# Minibinder variants against the immunity protein Imm1

The target was the immunity protein Imm1 from *Plantactinospora*.

Target sequence: MVAVGWGSSRWRAVGDVAELDALLAGLAVISTGPQVVGLYPPRFLEPGFRPGGQPGLPSLQLGLGHPMRGFLYWAGPHPSLGYELELPSWPAEVERIEFDYGGDPITCGPKLASVTPGAVRDAALEYAATGLRPTRVHWRDS

Starting binder sequence: SERLRREAEPVFFEATGGDPALARKLANGLMRRPDQADLYVHNAIAAIPGLTEAQKKEYRRRLKEVVAKMRQ

Structure prediction before any mutation:
């Protein structure tokens, strides 16, 4: 079970990997564009617990919905950024890309947006299965 | 860039309610992470206790302006 957060105050519990895959696929095509999606431990679903903004919990933030690039940020005891060694060329004529983060866009260059959309999906599904930092990408200290 | 740290530290000092050690730590963290600066700002502000949502939005705006200026 994984707590999924997106937008200003949208939250959903997902019980398995297939449910997460379907939710992320839907979020990736929302017409409002690329966005940050947070994956959090199930305790975020407990009555009275307010997810979001808690440092140090083993959680994964995703840059989701851009057709060429995404990002992976691990907010564990050792904060880290995911990357791939071989990537498609950075989009032509684009210096930076944006991901909406709760109504406040963040801008990302190639060193942050350093994974493919497929790697974002695969890492998210691994987190849903394990509750651990995904192994499907390389990680560098953040 | 030391300029990024010097310009961000006063904003963090205000946001932390006048905590000089935490302000320095947050500003140094931003200086060391220029390639994820906007994400860092968002997460750092979210972690400061006692801020209203309006305050968080305003401090993020001010810090993102500092970051954008250093890119030019």
């Amino acid at each position: 079970m994984v707590a999924v957060g997106w937008g200003s105050s949208r939250w959903r519990a997902v019980g398995d990997v297939a449910e997460l895959d379907a939710l992320l696929a839907g979020l990736a095509v929302i017409s409002t564009g690329p966005q940050v999606v947070g994956l959090y431990p199930p305790r975020f679903l407990e009555p009275g617990f307010r997810p979001g903004g808690q440092p140090g919990l083993p959680s994964l933030q995703l840059g989701l919905g851009h057709p060429m690039r995404g990002f992976l940020y691990w907010a564990g005891p050792h904060p880290s950024l995911g990357y791939e060694l071989e990537l498609p060329s950075w989009p032509a004529e684009v210096e930076r890309i944006e991901f909406d983060y709760g109504g406040d866009p963040i801008t990302c260059g190639p060193k942050l947006a350093s994974v493919t959309p497929g790697a974002v999906r695969d890492a998210a599904l691994e987190y849903a299965a394990t509750g651990l930092r995904p192994t499907r990408v390389h990680w560098r200290d953040s | 860039s030391e300029r990024l740290r010097r310009e961000a530290e006063p904003v963090f000092f205000e946001a932390t309610g006048g905590d000089p050690a935490l302000a320095r730590k947050l500003a140094n963290g931003l200086m060391r992470r220029p390639d994820q600066a906007d994400l860092y700002v968002h997460n750092a502000i979210a972690a400061i206790p006692g801020l209203t949502e309006a305050q968080k939005k305003e401090y993020r705006r001010r810090l993102k302006e500092v970051v954008a200026k250093m890119r030019q």

All structures and binding effects described here were computed rather than measured.

## Arg60→Lys

The Arg60→Lys replacement was predicted to hurt binding. In binder helix 4, Arg60 had formed a salt bridge with target Asp104. Lysine kept the charge, but the binder adopted another pose in which this residue only grazed target Ser142. Arginine's reach and broad guanidinium group may therefore have mattered. The starting design remained the current lead.

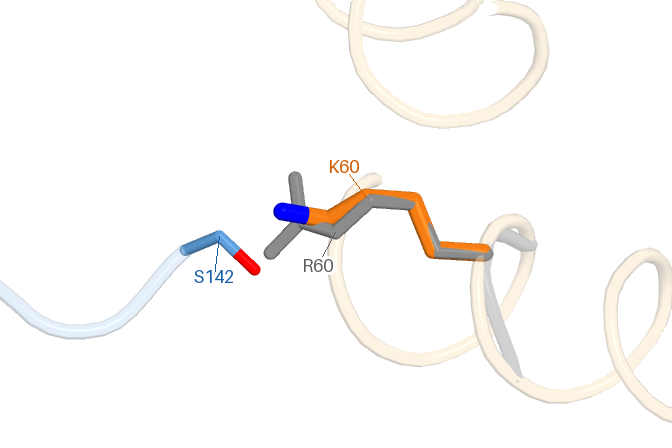
Arg60→Lys near target Ser142, with the old binder overlaid on the new pose (old side chain gray, new orange, target residues blue). These views use one predicted model apiece and draw its polar contacts as dashes; the text goes by what most predictions agree on, which may be fewer bonds.

## Gln36→Asp and Asp38→Glu

With Gln36→Asp and Asp38→Glu, the predicted binding outlook was positive. Binder loop residue 36 lost its hydrogen bond to target Ser142 but now rested against target Leu81 as well as Leu112. In helix 3, the longer Glu38 kept the hydrogen bonds to the backbone and side chain of target Thr107 and extended its packing from target Ile106 to Thr107.

Binder His42 gained a hydrogen bond to the target Asp104 backbone, while binder Arg33 lost its bond to target Ser142 and binder Leu39 left target Leu112. Neither replacement could be credited alone; both entered the current lead.

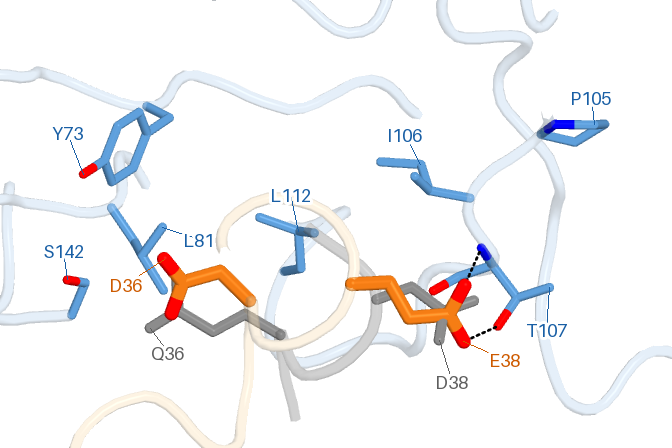
Gln36→Asp and Asp38→Glu with target Leu81, Ile106, Thr107, Leu112 and Ser142.

## Pro10→Glu

In the calculations, Pro10→Glu appeared to boost binding. Neither residue at this helix 1 position made steady contact with the target, although binder Arg60 now also packed against target Asp104. Removing a proline may have steadied the helix, but the contacts did not establish a cause. Glu10 was carried forward.

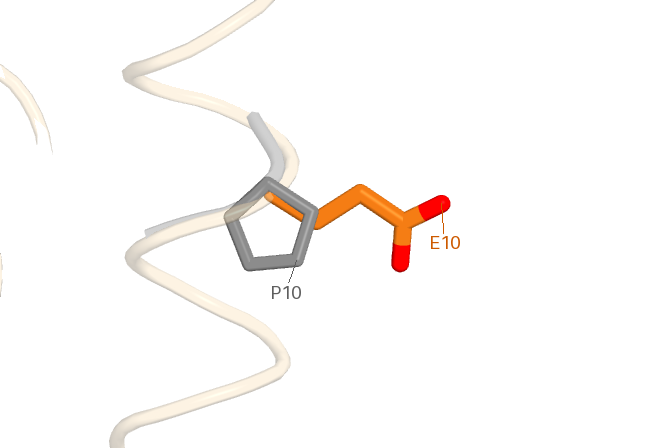
Pro10→Glu, with no target residue close enough to draw.

## Met31→Phe and His42→Asn

Versus the current lead, the variant with Met31→Phe and His42→Asn was predicted to be a far weaker binder. It yielded no reliable pose and was dropped. Met31, in binder helix 2, had no steady target contact, whereas His42 in helix 3 had lain against target Tyr101, Asp104 and Ile106 and bonded to the Asp104 backbone. Losing the imidazole ring was a plausible cause, though not an isolated one.

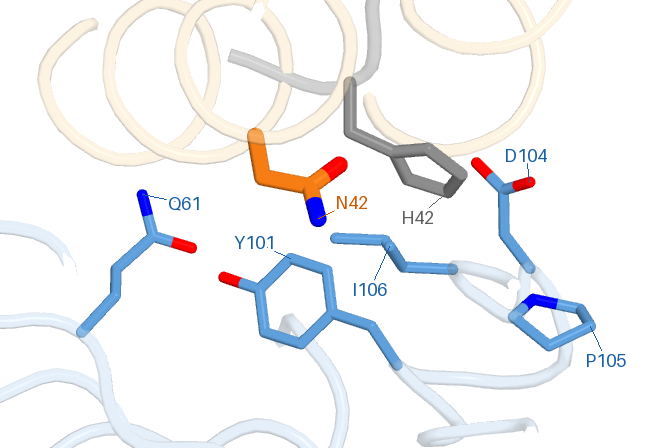
His42→Asn with target Tyr101, Asp104 and Ile106.

## Glu38→Asp and Arg71→Trp

Following Glu38→Asp and Arg71→Trp, the target was expected to be bound less well than by the current lead. The shorter Asp38 retained its hydrogen bonds to target Thr107 but no longer packed against it. In helix 4, Trp71 removed a positive charge beside target Arg96 and touched both Arg96 and Thr107. Any relief of repulsion was apparently insufficient, and neither replacement was kept.

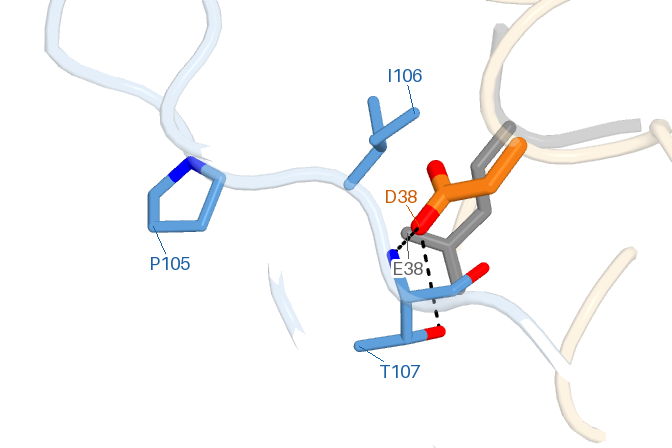
Glu38→Asp beside target Pro105, Ile106 and Thr107.

## Pro34→Glu

The Pro34→Glu replacement was roughly neutral for predicted binding and was not retained. This binder loop position had no steady target contact with either residue. Small shifts elsewhere may have cancelled out: for example, binder Lys57 gained a salt bridge to target Asp104, while binder His42 moved its hydrogen bond from the backbone of target Asp104 to that of Tyr101.

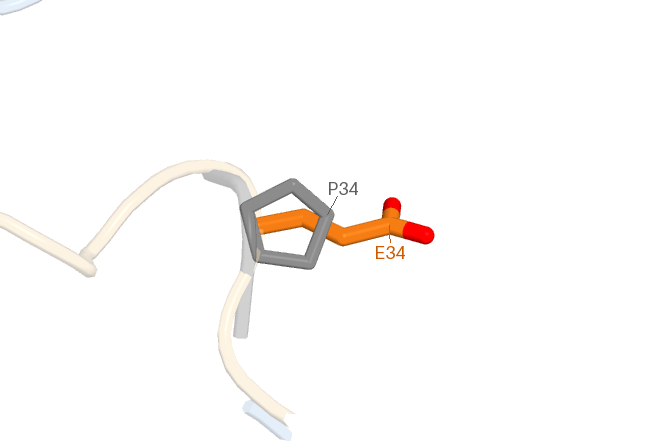
Pro34→Glu, with no target residue within drawing range.

## Arg60→Met

For Arg60→Met, the computed binding outlook was strongly negative. Arg60 had both packed against and formed a salt bridge with target Asp104; uncharged methionine could not supply that bridge, and no dependable pose emerged. Together with the lysine variant, this suggested a need for both arginine's charge and its shape. Arg60 stayed.

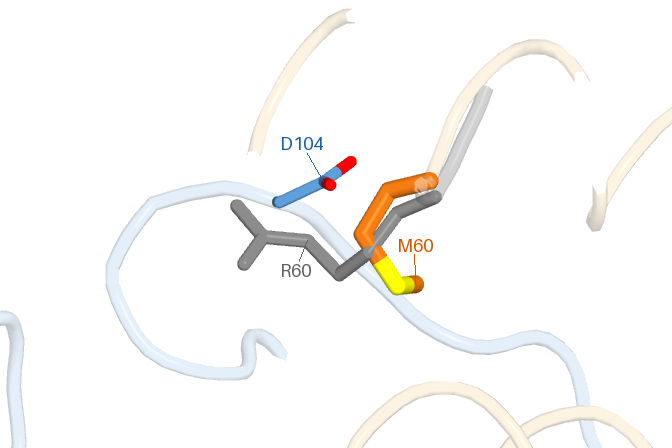
Arg60→Met near target Asp104, with the variant overlaid on the earlier design's pose.

## Leu39→Met and Arg71→Ile

As modelled, Leu39→Met with Arg71→Ile appeared to compromise binding. Leu39, in binder helix 3, had sat against target Phe71, Tyr73, Tyr101 and Ile106. Methionine kept these neighbors and also reached target Val36 and Gln61, while Ile71 lost contact with target Arg96. Binder Asp36 shifted from target Leu112 to Tyr73, and binder Glu38 stopped packing against target Thr107. The wider reach may have unsettled nearby contacts, but the two effects were confounded, and the pair was discarded.

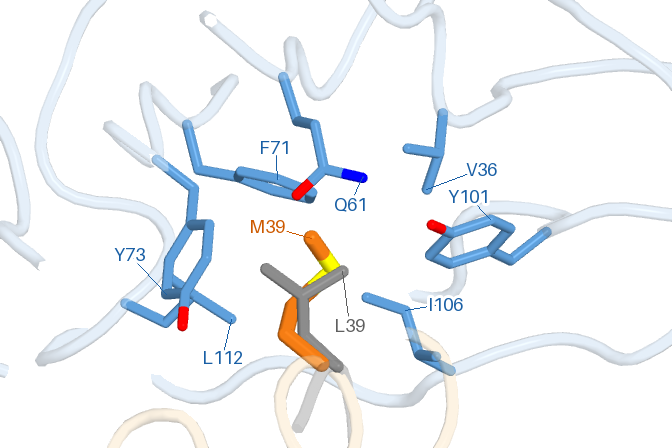
Leu39→Met among target Val36, Gln61, Phe71, Tyr73, Tyr101 and Ile106.

## Gly29→Ala

The Gly29→Ala variant was predicted to bind about as well as the current lead. Alanine generally suits a helix better than glycine, but neither residue at this helix 2 position engaged the target steadily. Gly29 was kept.

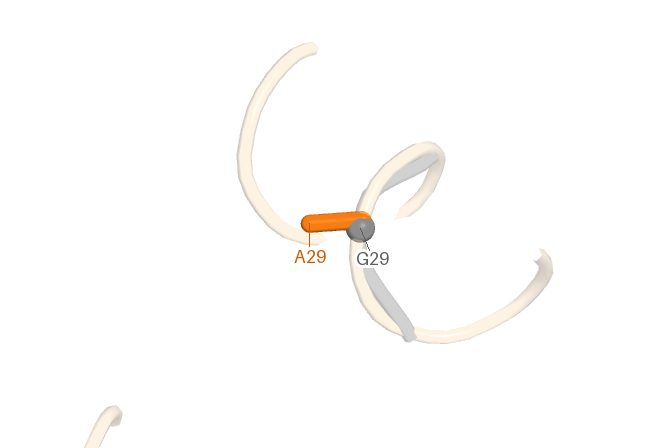
Gly29→Ala, with no target residue near enough to show.

## Leu39→Met

Following Leu39→Met alone, the target was expected to be bound less well than by the current lead. Methionine preserved leucine's partners and added target Gln61; binder Asp36 also met target Tyr73, and binder Arg71 bonded to target Thr107. These gains did not explain the decline. Branched, less flexible leucine may have fitted the largely aromatic pocket better, and it was retained.

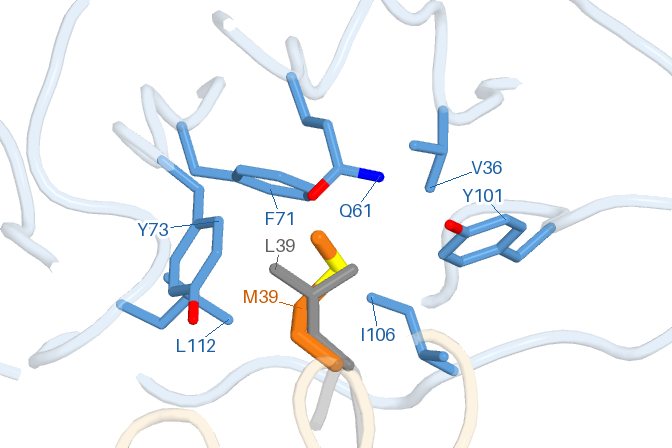
Leu39→Met with target Gln61, Phe71, Tyr73, Tyr101 and Ile106.

## Arg32→Ser

The Arg32→Ser replacement was about neutral for computed binding. Arg32, in binder helix 2, had no steady target partner, and serine merely brushed target Ser142, so the charge appeared dispensable. The current lead was unchanged.

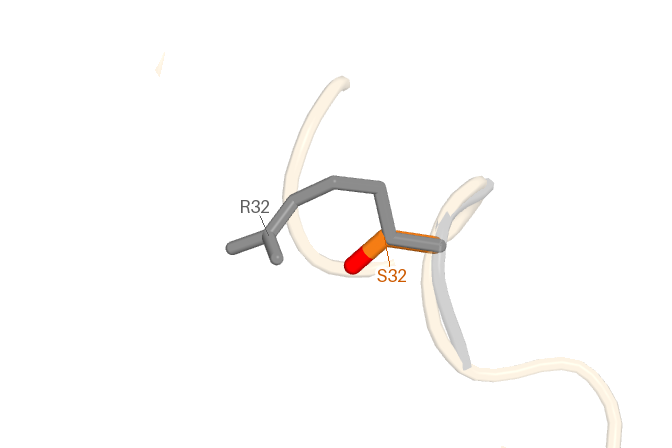
Arg32→Ser, with no target residue close enough to include.

## Glu38→His and Ala46→Leu

With Glu38→His and Ala46→Leu, the modelled binding outlook was negative. His38 still packed against target Ile106 and Thr107 and bonded to the Thr107 backbone, but lost the bond to its hydroxyl. Farther along helix 3, Leu46 made only glancing contact with target Gly52 and Tyr101, where alanine had made no steady contact. Binder Arg71 gained hydrogen bonds to target Thr107, while binder Arg60 stopped packing against target Asp104. Losing the carboxylate may have contributed; neither replacement was adopted.

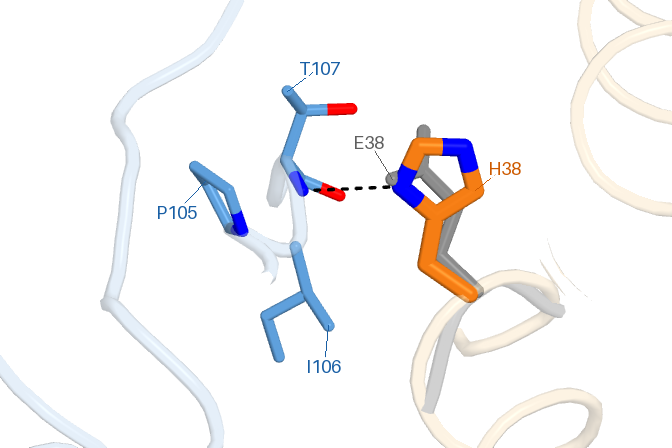
Glu38→His beside target Pro105, Ile106 and Thr107.

## Lys69→Arg

In the calculations, Lys69→Arg appeared to be neutral for binding. The exchange conserved the charge at a helix 4 position that had no steady target contact before or after. It was not carried forward.

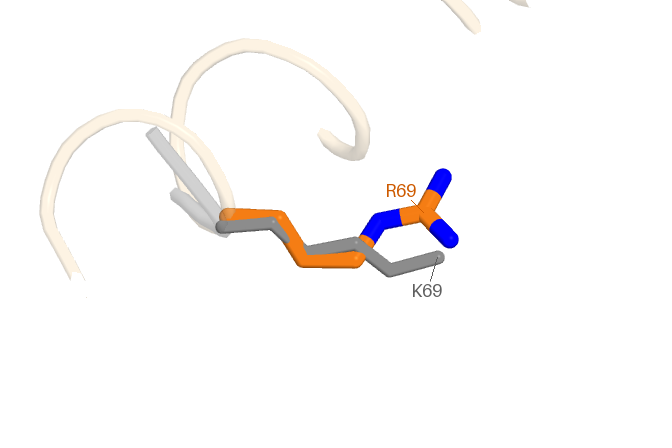
Lys69→Arg, with no target residue near enough to draw.

## Leu39→Ala and Asn43→Gln

Versus the current lead, the variant with Leu39→Ala and Asn43→Gln was predicted to bind far more weakly. No trustworthy pose was obtained, and both were rejected. Alanine probably left the hydrophobic pocket underfilled, while the longer glutamine may have disturbed the hydrogen bonds from binder Asn43, in helix 3, to target Gln61 and Tyr101. Their shares could not be separated.

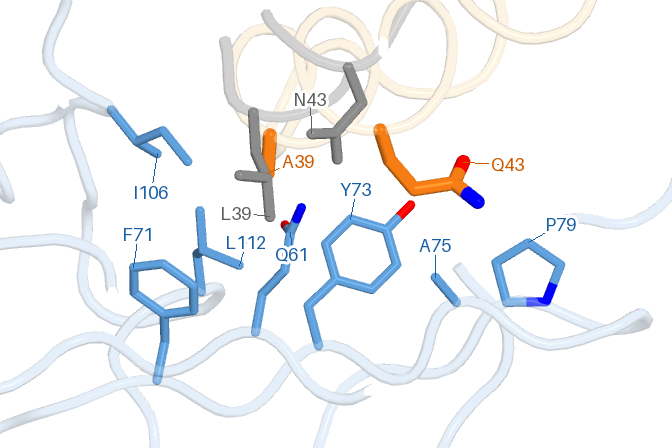
Leu39→Ala and Asn43→Gln with target Gln61, Phe71, Tyr73 and Ile106.

## Arg33→Asn and Asp36→Glu

Following Arg33→Asn and Asp36→Glu, the target was expected to be bound less well. Binder loop residue 33 traded light contact with target Pro79 and Ser142 for light contact with target Arg140. Glu36 kept target Leu81 but left Leu112 and bonded to Ser142. Binder Asp35 lost its salt bridge to target Arg140, a possible source of the decline. The current lead stood.

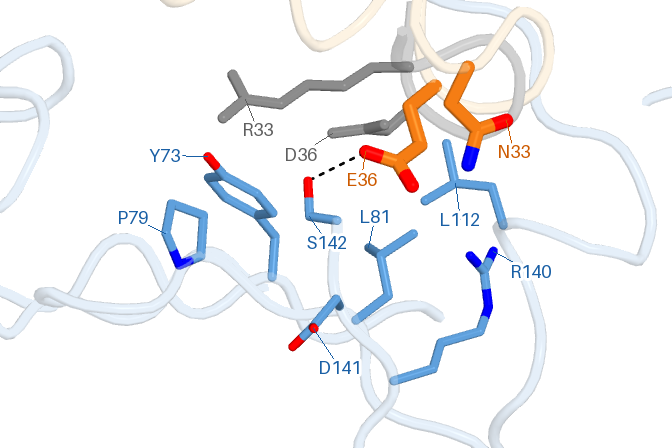
Arg33→Asn and Asp36→Glu with target Pro79, Leu81, Leu112, Arg140 and Ser142.

## Arg33→Lys and Lys57→Glu

The Arg33→Lys and Lys57→Glu replacements were predicted to hurt binding severely. The variant had no reliable pose and was set aside. Both original residues had been marginal, Arg33 near target Pro79 and Ser142, and Lys57, in helix 4, near target Asp104. Placing a carboxylate near Asp104 may have caused repulsion, although this was not tested alone.

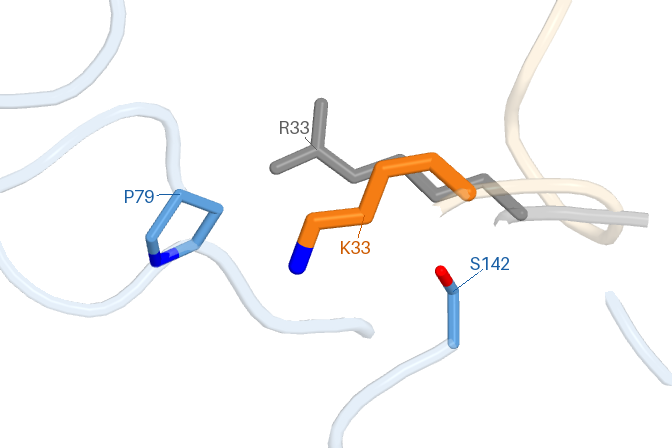
Arg33→Lys near target Pro79 and Ser142.

## Arg33→Phe and Lys64→Arg

For Arg33→Phe with Lys64→Arg, the predicted binding outlook was strongly negative. No dependable pose emerged, and neither was kept. Lys64, in helix 4, had formed a salt bridge with target Asp104 and a hydrogen bond to the target Pro105 backbone, a geometry that bulkier arginine might not have reproduced. Phenylalanine at the lightly engaged position 33 could also have been responsible.

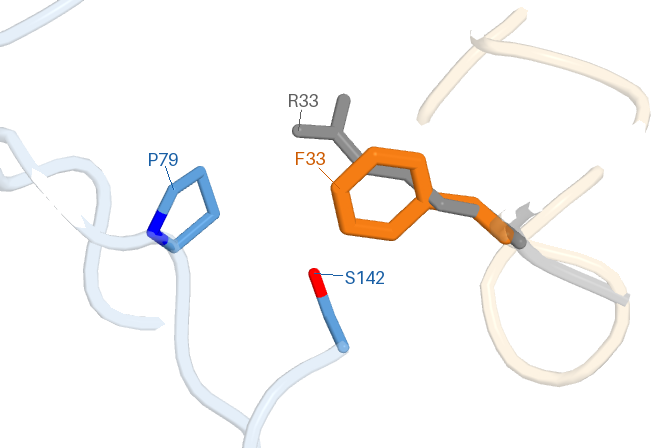
Arg33→Phe near target Pro79 and Ser142, with the variant overlaid on the earlier design's pose.

## Final design and target preferences

The best design carried Pro10→Glu, Gln36→Asp and Asp38→Glu. It was predicted to bind far better than the starting design, with a confidently modelled interface.

Final binder sequence: SERLRREAEEVFFEATGGDPALARKLANGLMRRPDDAELYVHNAIAAIPGLTEAQKKEYRRRLKEVVAKMRQ

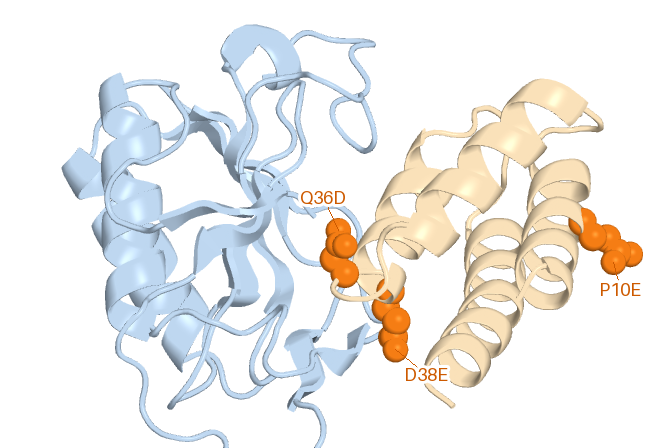
The final complex, with the target pale blue, the binder pale orange and side chains differing from the start as orange spheres.

The predictions favored an interface built on binder helix 3. Leucine at 39 suited the pocket of target Phe71, Tyr73, Tyr101 and Ile106 better than methionine. Around it, the best design placed Glu38 against target Thr107, His42 against target Tyr101, Asp104 and Ile106, and Asn43 in hydrogen bonds with target Gln61 and Tyr101. In the preceding binder loop, Asp35 paired with target Arg140, and the short Asp36 rested on target Leu81 and Leu112.

Along helix 4, the predictions favored positive charge facing target Asp104, supplied by Lys64 and specifically by arginine at 60. Away from the interface, glutamate was preferred to proline at binder position 10, while the replacements at 29, 32, 34 and 69 made little difference.

The clearest replacements to avoid were lysine or methionine at binder position 60 and methionine at 39. Shrinking Leu39, placing an acid at 57, or altering Arg33, Glu38, His42, Asn43, Lys64 or Arg71 also accompanied weaker predicted binding, but only in paired replacements, so those cautions were less certain.